Biochemist: The target is mannose-6-phosphate isomerase: MEPVNLDESFASFDETWAPRIAAELNDYAVKVAKLDGEFVWHAHDETDELFLVRDGRLRIEFRDRDDAVLGSGDLLVVPRGVEHRPVALEPTEVLLVEPTETLNTGDVEASDLTHGDPERLS

The starting binder is: SEEIKKFIKEYYRNNGFISQELKKILVDYAIKNGLAKQDPEDPNVYFIDFEYKGYRLKAIVLKKSDGTLLMMHEIKRIKKNQ

The predicted pose of the binder on its target:
Amino acid sequence: MEPVNLDESFASFDETWAPRIAAELNDYAVKVAKLDGEFVWHAHDETDELFLVRDGRLRIEFRDRDDAVLGSGDLLVVPRGVEHRPVALEPTEVLLVEPTETLNTGDVEASDLTHGDPERLS
Amino acid sequence: SEEIKKFIKEYYRNNGFISQELKKILVDYAIKNGLAKQDPEDPNVYFIDFEYKGYRLKAIVLKKSDGTLLMMHEIKRIKKNQ
Repeated sequence: MEPVNLDESFASFDETWAPRIAAELNDYAVKVAKLDGEFVWHAHDETDELFLVRDGRLRIEFRDRDDAVLGSGDLLVVPRGVEHRPVALEPTEVLLVEPTETLNTGDVEASDLTHGDPERLS
Repeated sequence: SEEIKKFIKEYYRNNGFISQELKKILVDYAIKNGLAKQDPEDPNVYFIDFEYKGYRLKAIVLKKSDGTLLMMHEIKRIKKNQ
């Protein structure tokens, strides 16, 4: 196993609002993203979402409670079902944590898209 | 659909990065096939959530006035029933 250097991860792309998988832990992905400006109101009905600000300043707006402002080193878990809108008050680097798998109730045919996907950052 | 297959392959090949071209391909496919839900409060926002050959494709899309797409997306592998 090799450590992931976050400076190198963030240096590898420029697009905002386009998360990249930096690592996996159990059935969760640790993603890195660059944020600038506002996104949209949304909620994740089935999953909590972790925001960790590595650098910058992020306001997470809520409809039903006070907004949260995160600076470098702050983290916040937005519970499932809670509608929010992320607003980067300046160029901001974040880590996100969310699941990589979901259950279904039907059979799913393995196809030529079946992959071992072990070295996503290498 | 060859378009969605390409989208999934590039997603994994590039550790989750998707070009503007591929974002437009996904959005156009989803709208054409009734797989995109427009936000009733913001006509520039779409929610996409559908299955393709063992993957769940989920995306939150903002179409900016200049035509560029901001897209937060995830692709998940689907586990079989227990």

All structures and binding outcomes here are computed, not measured.

Are Phe17Tyr, Glu51Tyr and Leu70Ile together harmful or helpful? Binder Phe17 rests against target Arg20, Glu51 grazes target Asn104, and Leu70 meets target Trp17.

Structural biologist: Helpful, by prediction, so this becomes the parent sequence. Tyr17 keeps its contact and hydrogen-bonds to target Glu15, which binder Gln20 releases. Tyr51 grazes target Thr105, and Ile70 adds target Phe39. Fuller packing may help, but no change is isolated.

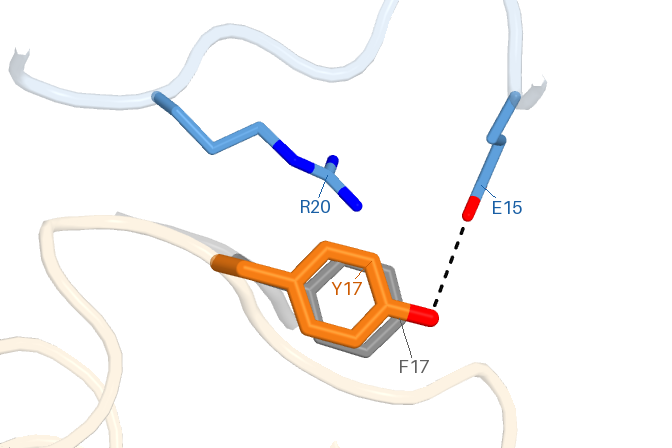
Phe17Tyr beside target Glu15 and Arg20, with the old side chain gray, the new orange and target residues blue. In every panel, a dashed line is a polar contact in that particular model; the text goes by what most predictions agree on, which may be fewer bonds.

Biochemist: Do Gly16Tyr and Lys53Ala strengthen or weaken the predicted complex? Both sit in loops, Gly16 grazing target Pro19 and Ile21, Lys53 hydrogen-bonding to target Ser122's backbone.

Structural biologist: They weaken it greatly in the model, leaving no reliable placement. The loop may need glycine's flexibility, though losing lysine could also matter.

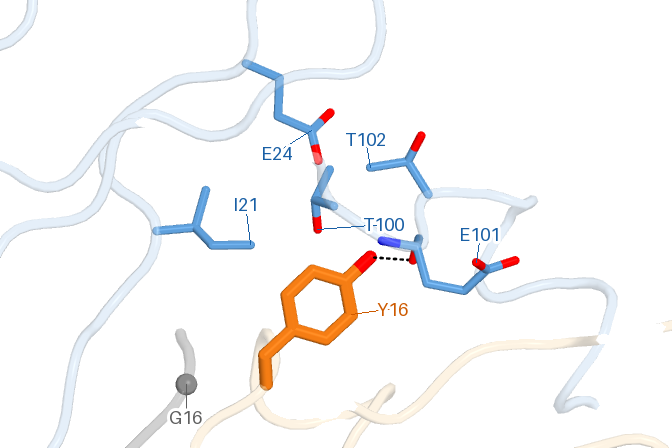
Gly16Tyr with target Ile21, Glu24 and Thr100.

Biochemist: Predict the consequence of Arg56Leu with Glu74Arg. Arg56 forms a salt bridge with target Glu46 and touches target Thr102; Glu74 lies against like-charged target Glu98.

Structural biologist: Probably far weaker engagement, with no dependable pose. Reversing the charge should relieve repulsion, so that contact doesn't explain it.

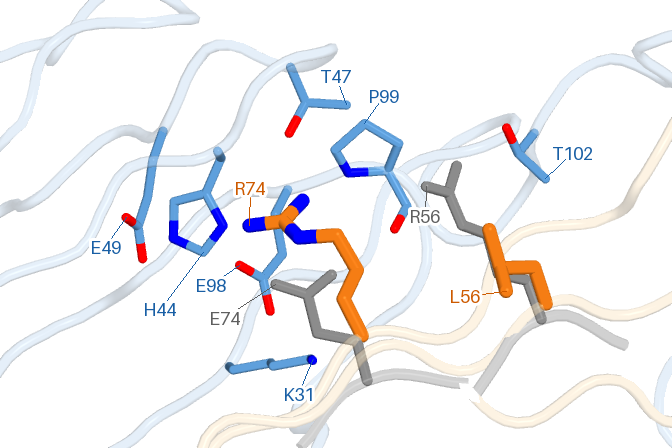
Arg56Leu and Glu74Arg overlaid on the parent pose, with target Glu98 and Thr102.

Biochemist: Does Tyr11Leu loosen or tighten the modelled grip? This first-helix tyrosine leans on target Ile21.

Structural biologist: It loosens the predicted grip sharply, and docking becomes uncertain. Leucine may lack the ring's reach.

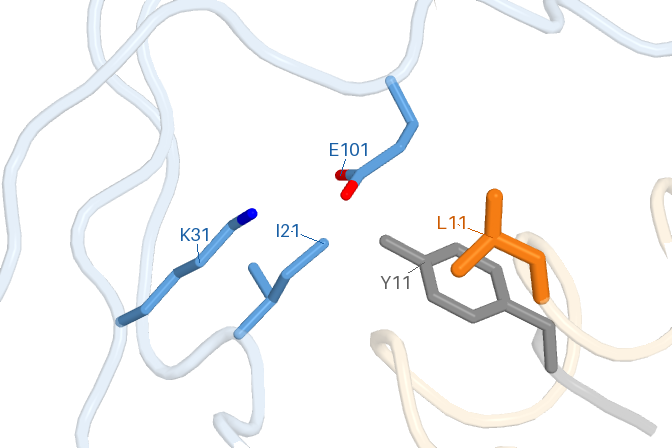
Tyr11Leu with target Ile21, Lys31 and Glu101.

Biochemist: Is the Lys5Leu, Tyr55Phe, Arg56Met variant predicted to bind less or more avidly? Lys5 and Tyr55 touch target Leu121, while Arg56 pairs with target Glu46.

Structural biologist: Less avidly, as modelled. Met56 retains only target Thr102, Leu5 and Phe55 lack steady contacts, and the binder shifts, losing first-helix packing against target Pro118 and Leu121. The original polar groups may help position it.

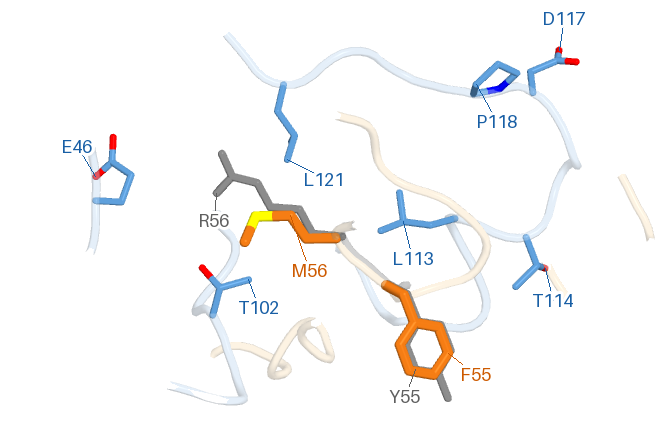
Tyr55Phe and Arg56Met with target Glu46, Thr102 and Leu121.

Biochemist: Is Leu62Met with Arg77Asp harmful or helpful? Leu62 contacts target Val40; Arg77 pairs backbones with target Thr100 and Thr102, with another hydrogen bond to the former.

Structural biologist: Very harmful in the prediction, with no credible arrangement. Aspartate suits strands poorly and may disrupt the pairing, though methionine could contribute.

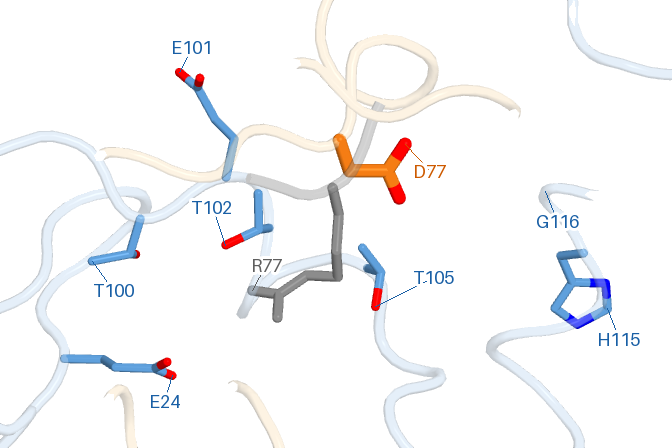
Arg77Asp with target Glu24, Thr100 and Thr102.

Biochemist: Do His73Asn and Lys80Glu strengthen or weaken the modelled complex? Strand residue His73 skims target Lys31; loop residue Lys80 skims target Leu103 and Asn104.

Structural biologist: They strengthen the predicted complex and are carried forward. Asn73 keeps the faint contact, while Glu80 settles against target Leu113, perhaps steadying the tail. Binder Lys53 loses its hydrogen bond, which therefore seems dispensable.

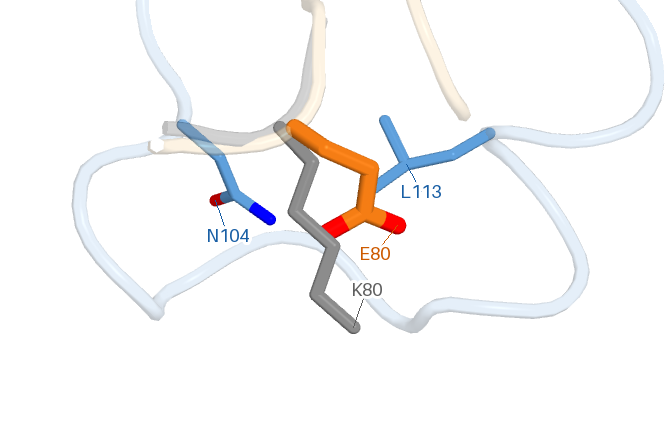
Lys80Glu with target Asn104 and Leu113.

Biochemist: What follows from Lys53Val with Ile78Ser? Lys53 now touches target Asp112 and Leu121; Ile78 nestles among target Asn104, Val108 and Leu113.

Structural biologist: Much weaker engagement is expected. Val53 has no stable partner, Ser78 only brushes target Thr102, and binder Lys5 leaves target Leu121. Lost nonpolar packing is a plausible cause.

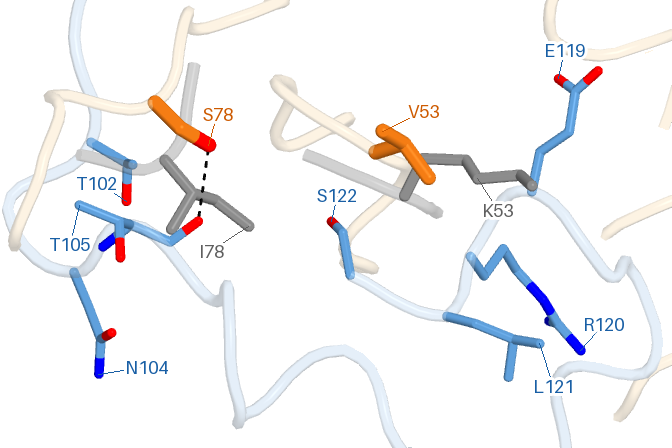
Lys53Val and Ile78Ser with target Thr102, Asn104 and Leu121.

Biochemist: Does Met72Ser weaken or strengthen the predicted grip? This fourth-strand methionine lies against target Trp17, Pro19 and Phe39.

Structural biologist: It severely weakens the computed grip, leaving the placement unresolved. Serine is probably too short and polar for that hydrophobic patch.

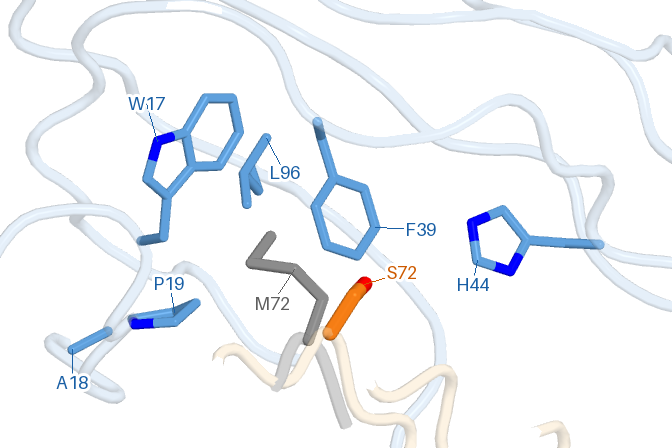
Met72Ser with target Trp17, Pro19 and Phe39.

Biochemist: Is predicted binding less or more avid with Arg56Tyr, replacing the third-strand partner of target Glu46 and Thr102?

Structural biologist: About equally avid, by prediction, so the parent sequence stays. Tyr56 merely grazes target Thr102, but binder Lys58 gains a hydrogen bond to target His44, and binder Lys76 meets target Pro99. These may offset the lost salt bridge.

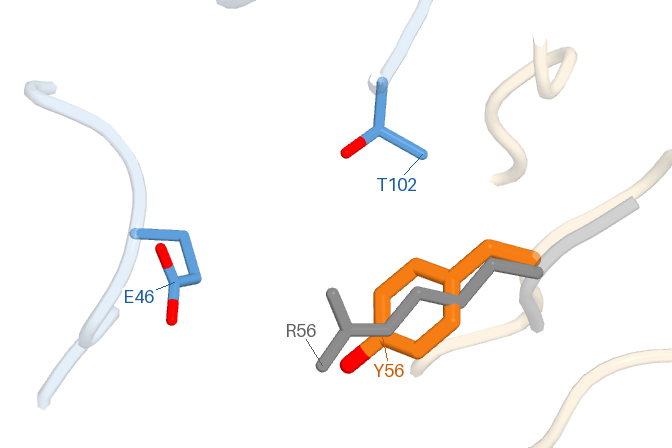
Arg56Tyr with target Glu46 and Thr102.

Biochemist: Is Tyr11Met, at the contact with target Ile21, harmful or helpful?

Structural biologist: Very harmful in the model, with no trustworthy pose. As with leucine, hydrophobicity seems insufficient; the ring or its hydroxyl probably matters.

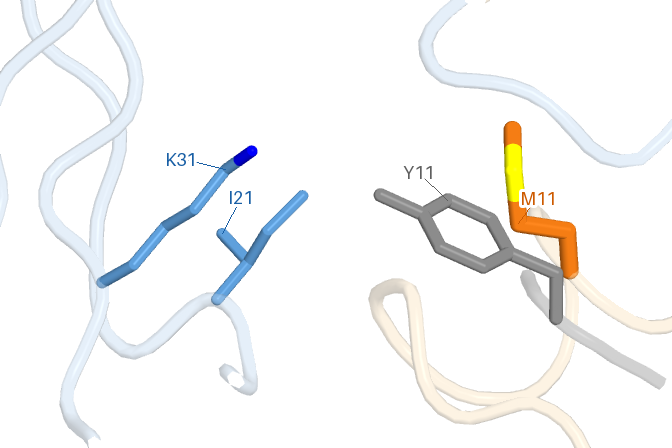
Tyr11Met with target Ile21 and Lys31.

Biochemist: Do Tyr17Phe and Tyr51Glu strengthen or weaken the computed complex? These tyrosines now touch target Arg20 and Val108, respectively.

Structural biologist: They greatly weaken the modelled complex, and no convincing fit emerges. Both restore starting residues while Ile70 remains, suggesting that at least one tyrosine matters.

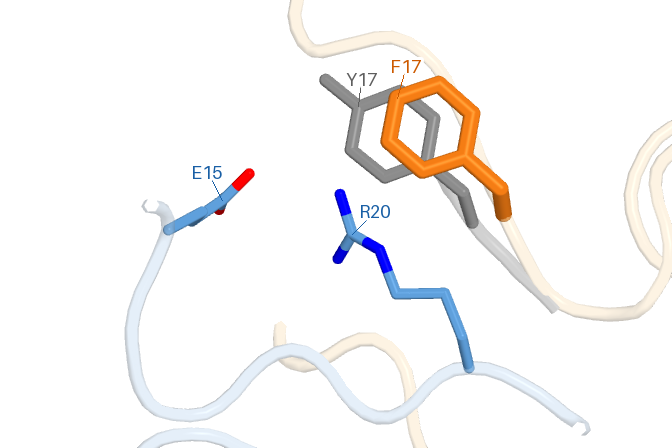
Tyr17Phe overlaid on the parent pose, with target Glu15 and Arg20.

Biochemist: Predict the effect of Asn15Val, Tyr17Arg and Gln20Asn. Asn15 pairs backbones with target Ile21, Tyr17 meets target Arg20, and Gln20 brushes target Glu15.

Structural biologist: Probably far weaker engagement, without reliable docking. Arg17 might repel target Arg20, or valine might distort the binder's loop.

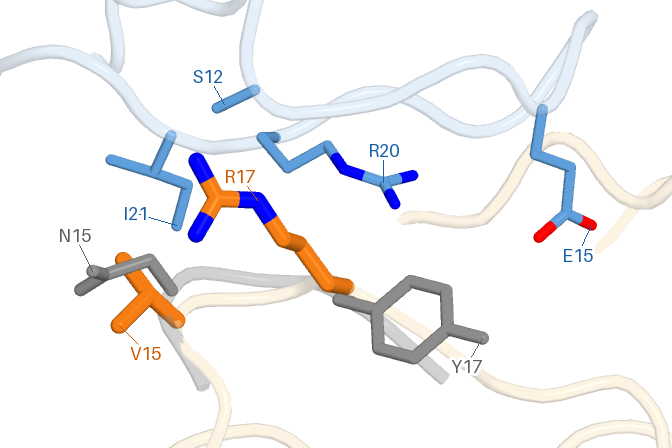
Asn15Val and Tyr17Arg overlaid on the parent pose, with target Arg20 and Ile21.

Biochemist: Does Ile75Val loosen or tighten the modelled grip? This fourth-strand residue hardly reaches target Thr100.

Structural biologist: It tightens the predicted grip and joins the parent sequence. Valine suits strands, but makes the same faint contact, so the contacts don't explain the gain.

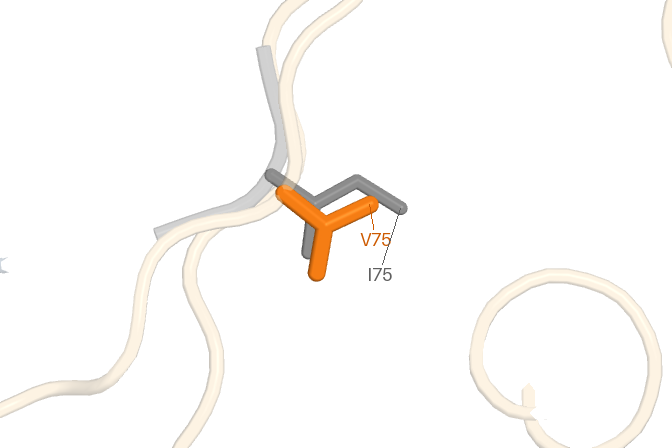
Ile75Val, with no target residue close enough to draw.

Biochemist: Is the Tyr55His, Glu80Arg variant expected to bind less or more avidly? Tyr55 hydrogen-bonds to the backbone of target His115 and Gly116 and rests on target Pro118 and Leu121; Glu80 touches target Leu113.

Structural biologist: Far less avidly, as computed. The binder shifts: His55 meets target Leu113, Arg80 skims target Thr105 and Ala110, and Lys5 loses target Leu121 and Ser122. New polar contacts elsewhere apparently cannot compensate. Histidine may be too short to replace tyrosine's hydrogen bonds.

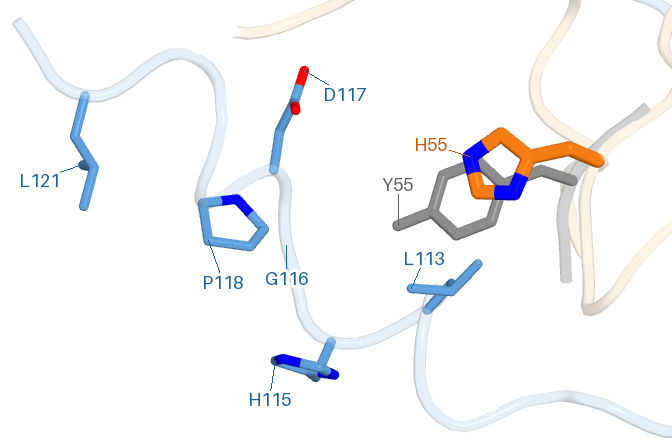
Tyr55His with target Leu113, His115, Gly116 and Pro118.

Biochemist: Is Phe47Val with Glu74Lys harmful or helpful? Second-strand Phe47 grazes target Trp41 and His42; Glu74 remains near target Glu98.

Structural biologist: Very harmful, by prediction, with no settled placement. Charge reversal again brings no evident benefit, though removing phenylalanine might damage the binder's fold.

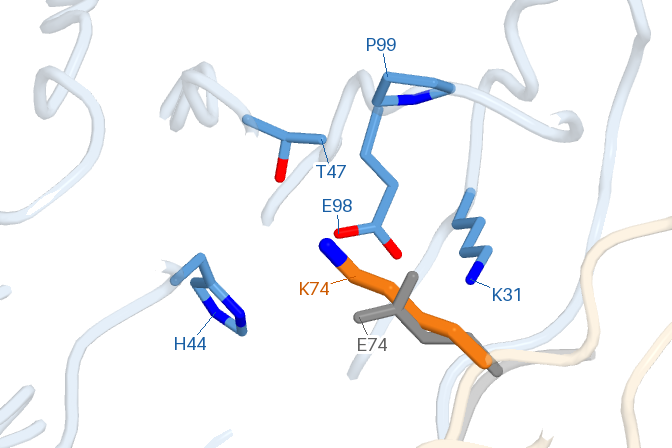
Glu74Lys overlaid on the parent pose, with target Lys31, His44 and Glu98.

Biochemist: Do Glu74Tyr and Asn81Asp strengthen or weaken the predicted complex? Glu74 neighbors target Glu98, and tail residue Asn81 brushes target Leu103 and Asn104.

Structural biologist: They weaken it greatly in the model. Neither new residue holds a contact, binder Lys5 loses target Ser122, and binder Lys53 loses target Leu121. Glutamate may suit this site despite the like charge, but it never changes alone.

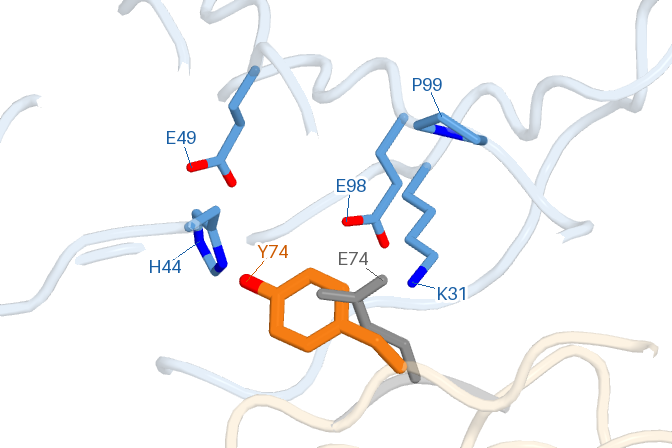
Glu74Tyr with target Lys31, His44 and Glu98.

Biochemist: Which design is best overall?

Structural biologist: The one carrying Phe17Tyr, Glu51Tyr, Leu70Ile, His73Asn, Ile75Val and Lys80Glu. It is predicted to be far better than the start, with a confidently modelled interface: SEEIKKFIKEYYRNNGYISQELKKILVDYAIKNGLAKQDPEDPNVYFIDFYYKGYRLKAIVLKKSDGTLIMMNEVKRIKENQ

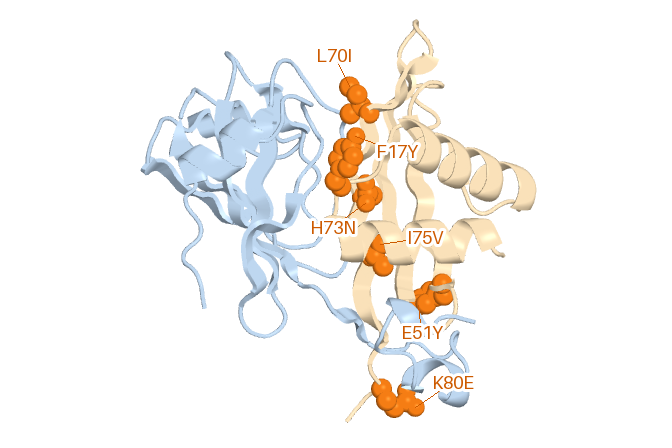
The final complex, with the target pale blue, the binder pale orange and changed side chains as orange spheres.

Biochemist: What does this target want from a binder?

Structural biologist: The predictions most clearly favor tyrosine at binder position 11 against target Ile21, and a long hydrophobic side chain at 72 against target Trp17, Pro19 and Phe39. Valine beats isoleucine at 75, while 56 accepts arginine or tyrosine.

Combined changes more tentatively support tyrosines at 17, 51 and 55, branched hydrophobic residues at 62, 70 and 78, and Asn73 with Glu80. The favored design also pairs backbones through binder positions 15, 54, 77 and 79.

The predictions argue against aliphatic replacements for binder Tyr11 and small polar residues at hydrophobic contacts. They also suggest caution over replacing binder Gly16, Lys53, Arg77 or Glu74, even where a nearby charge makes the change look attractive.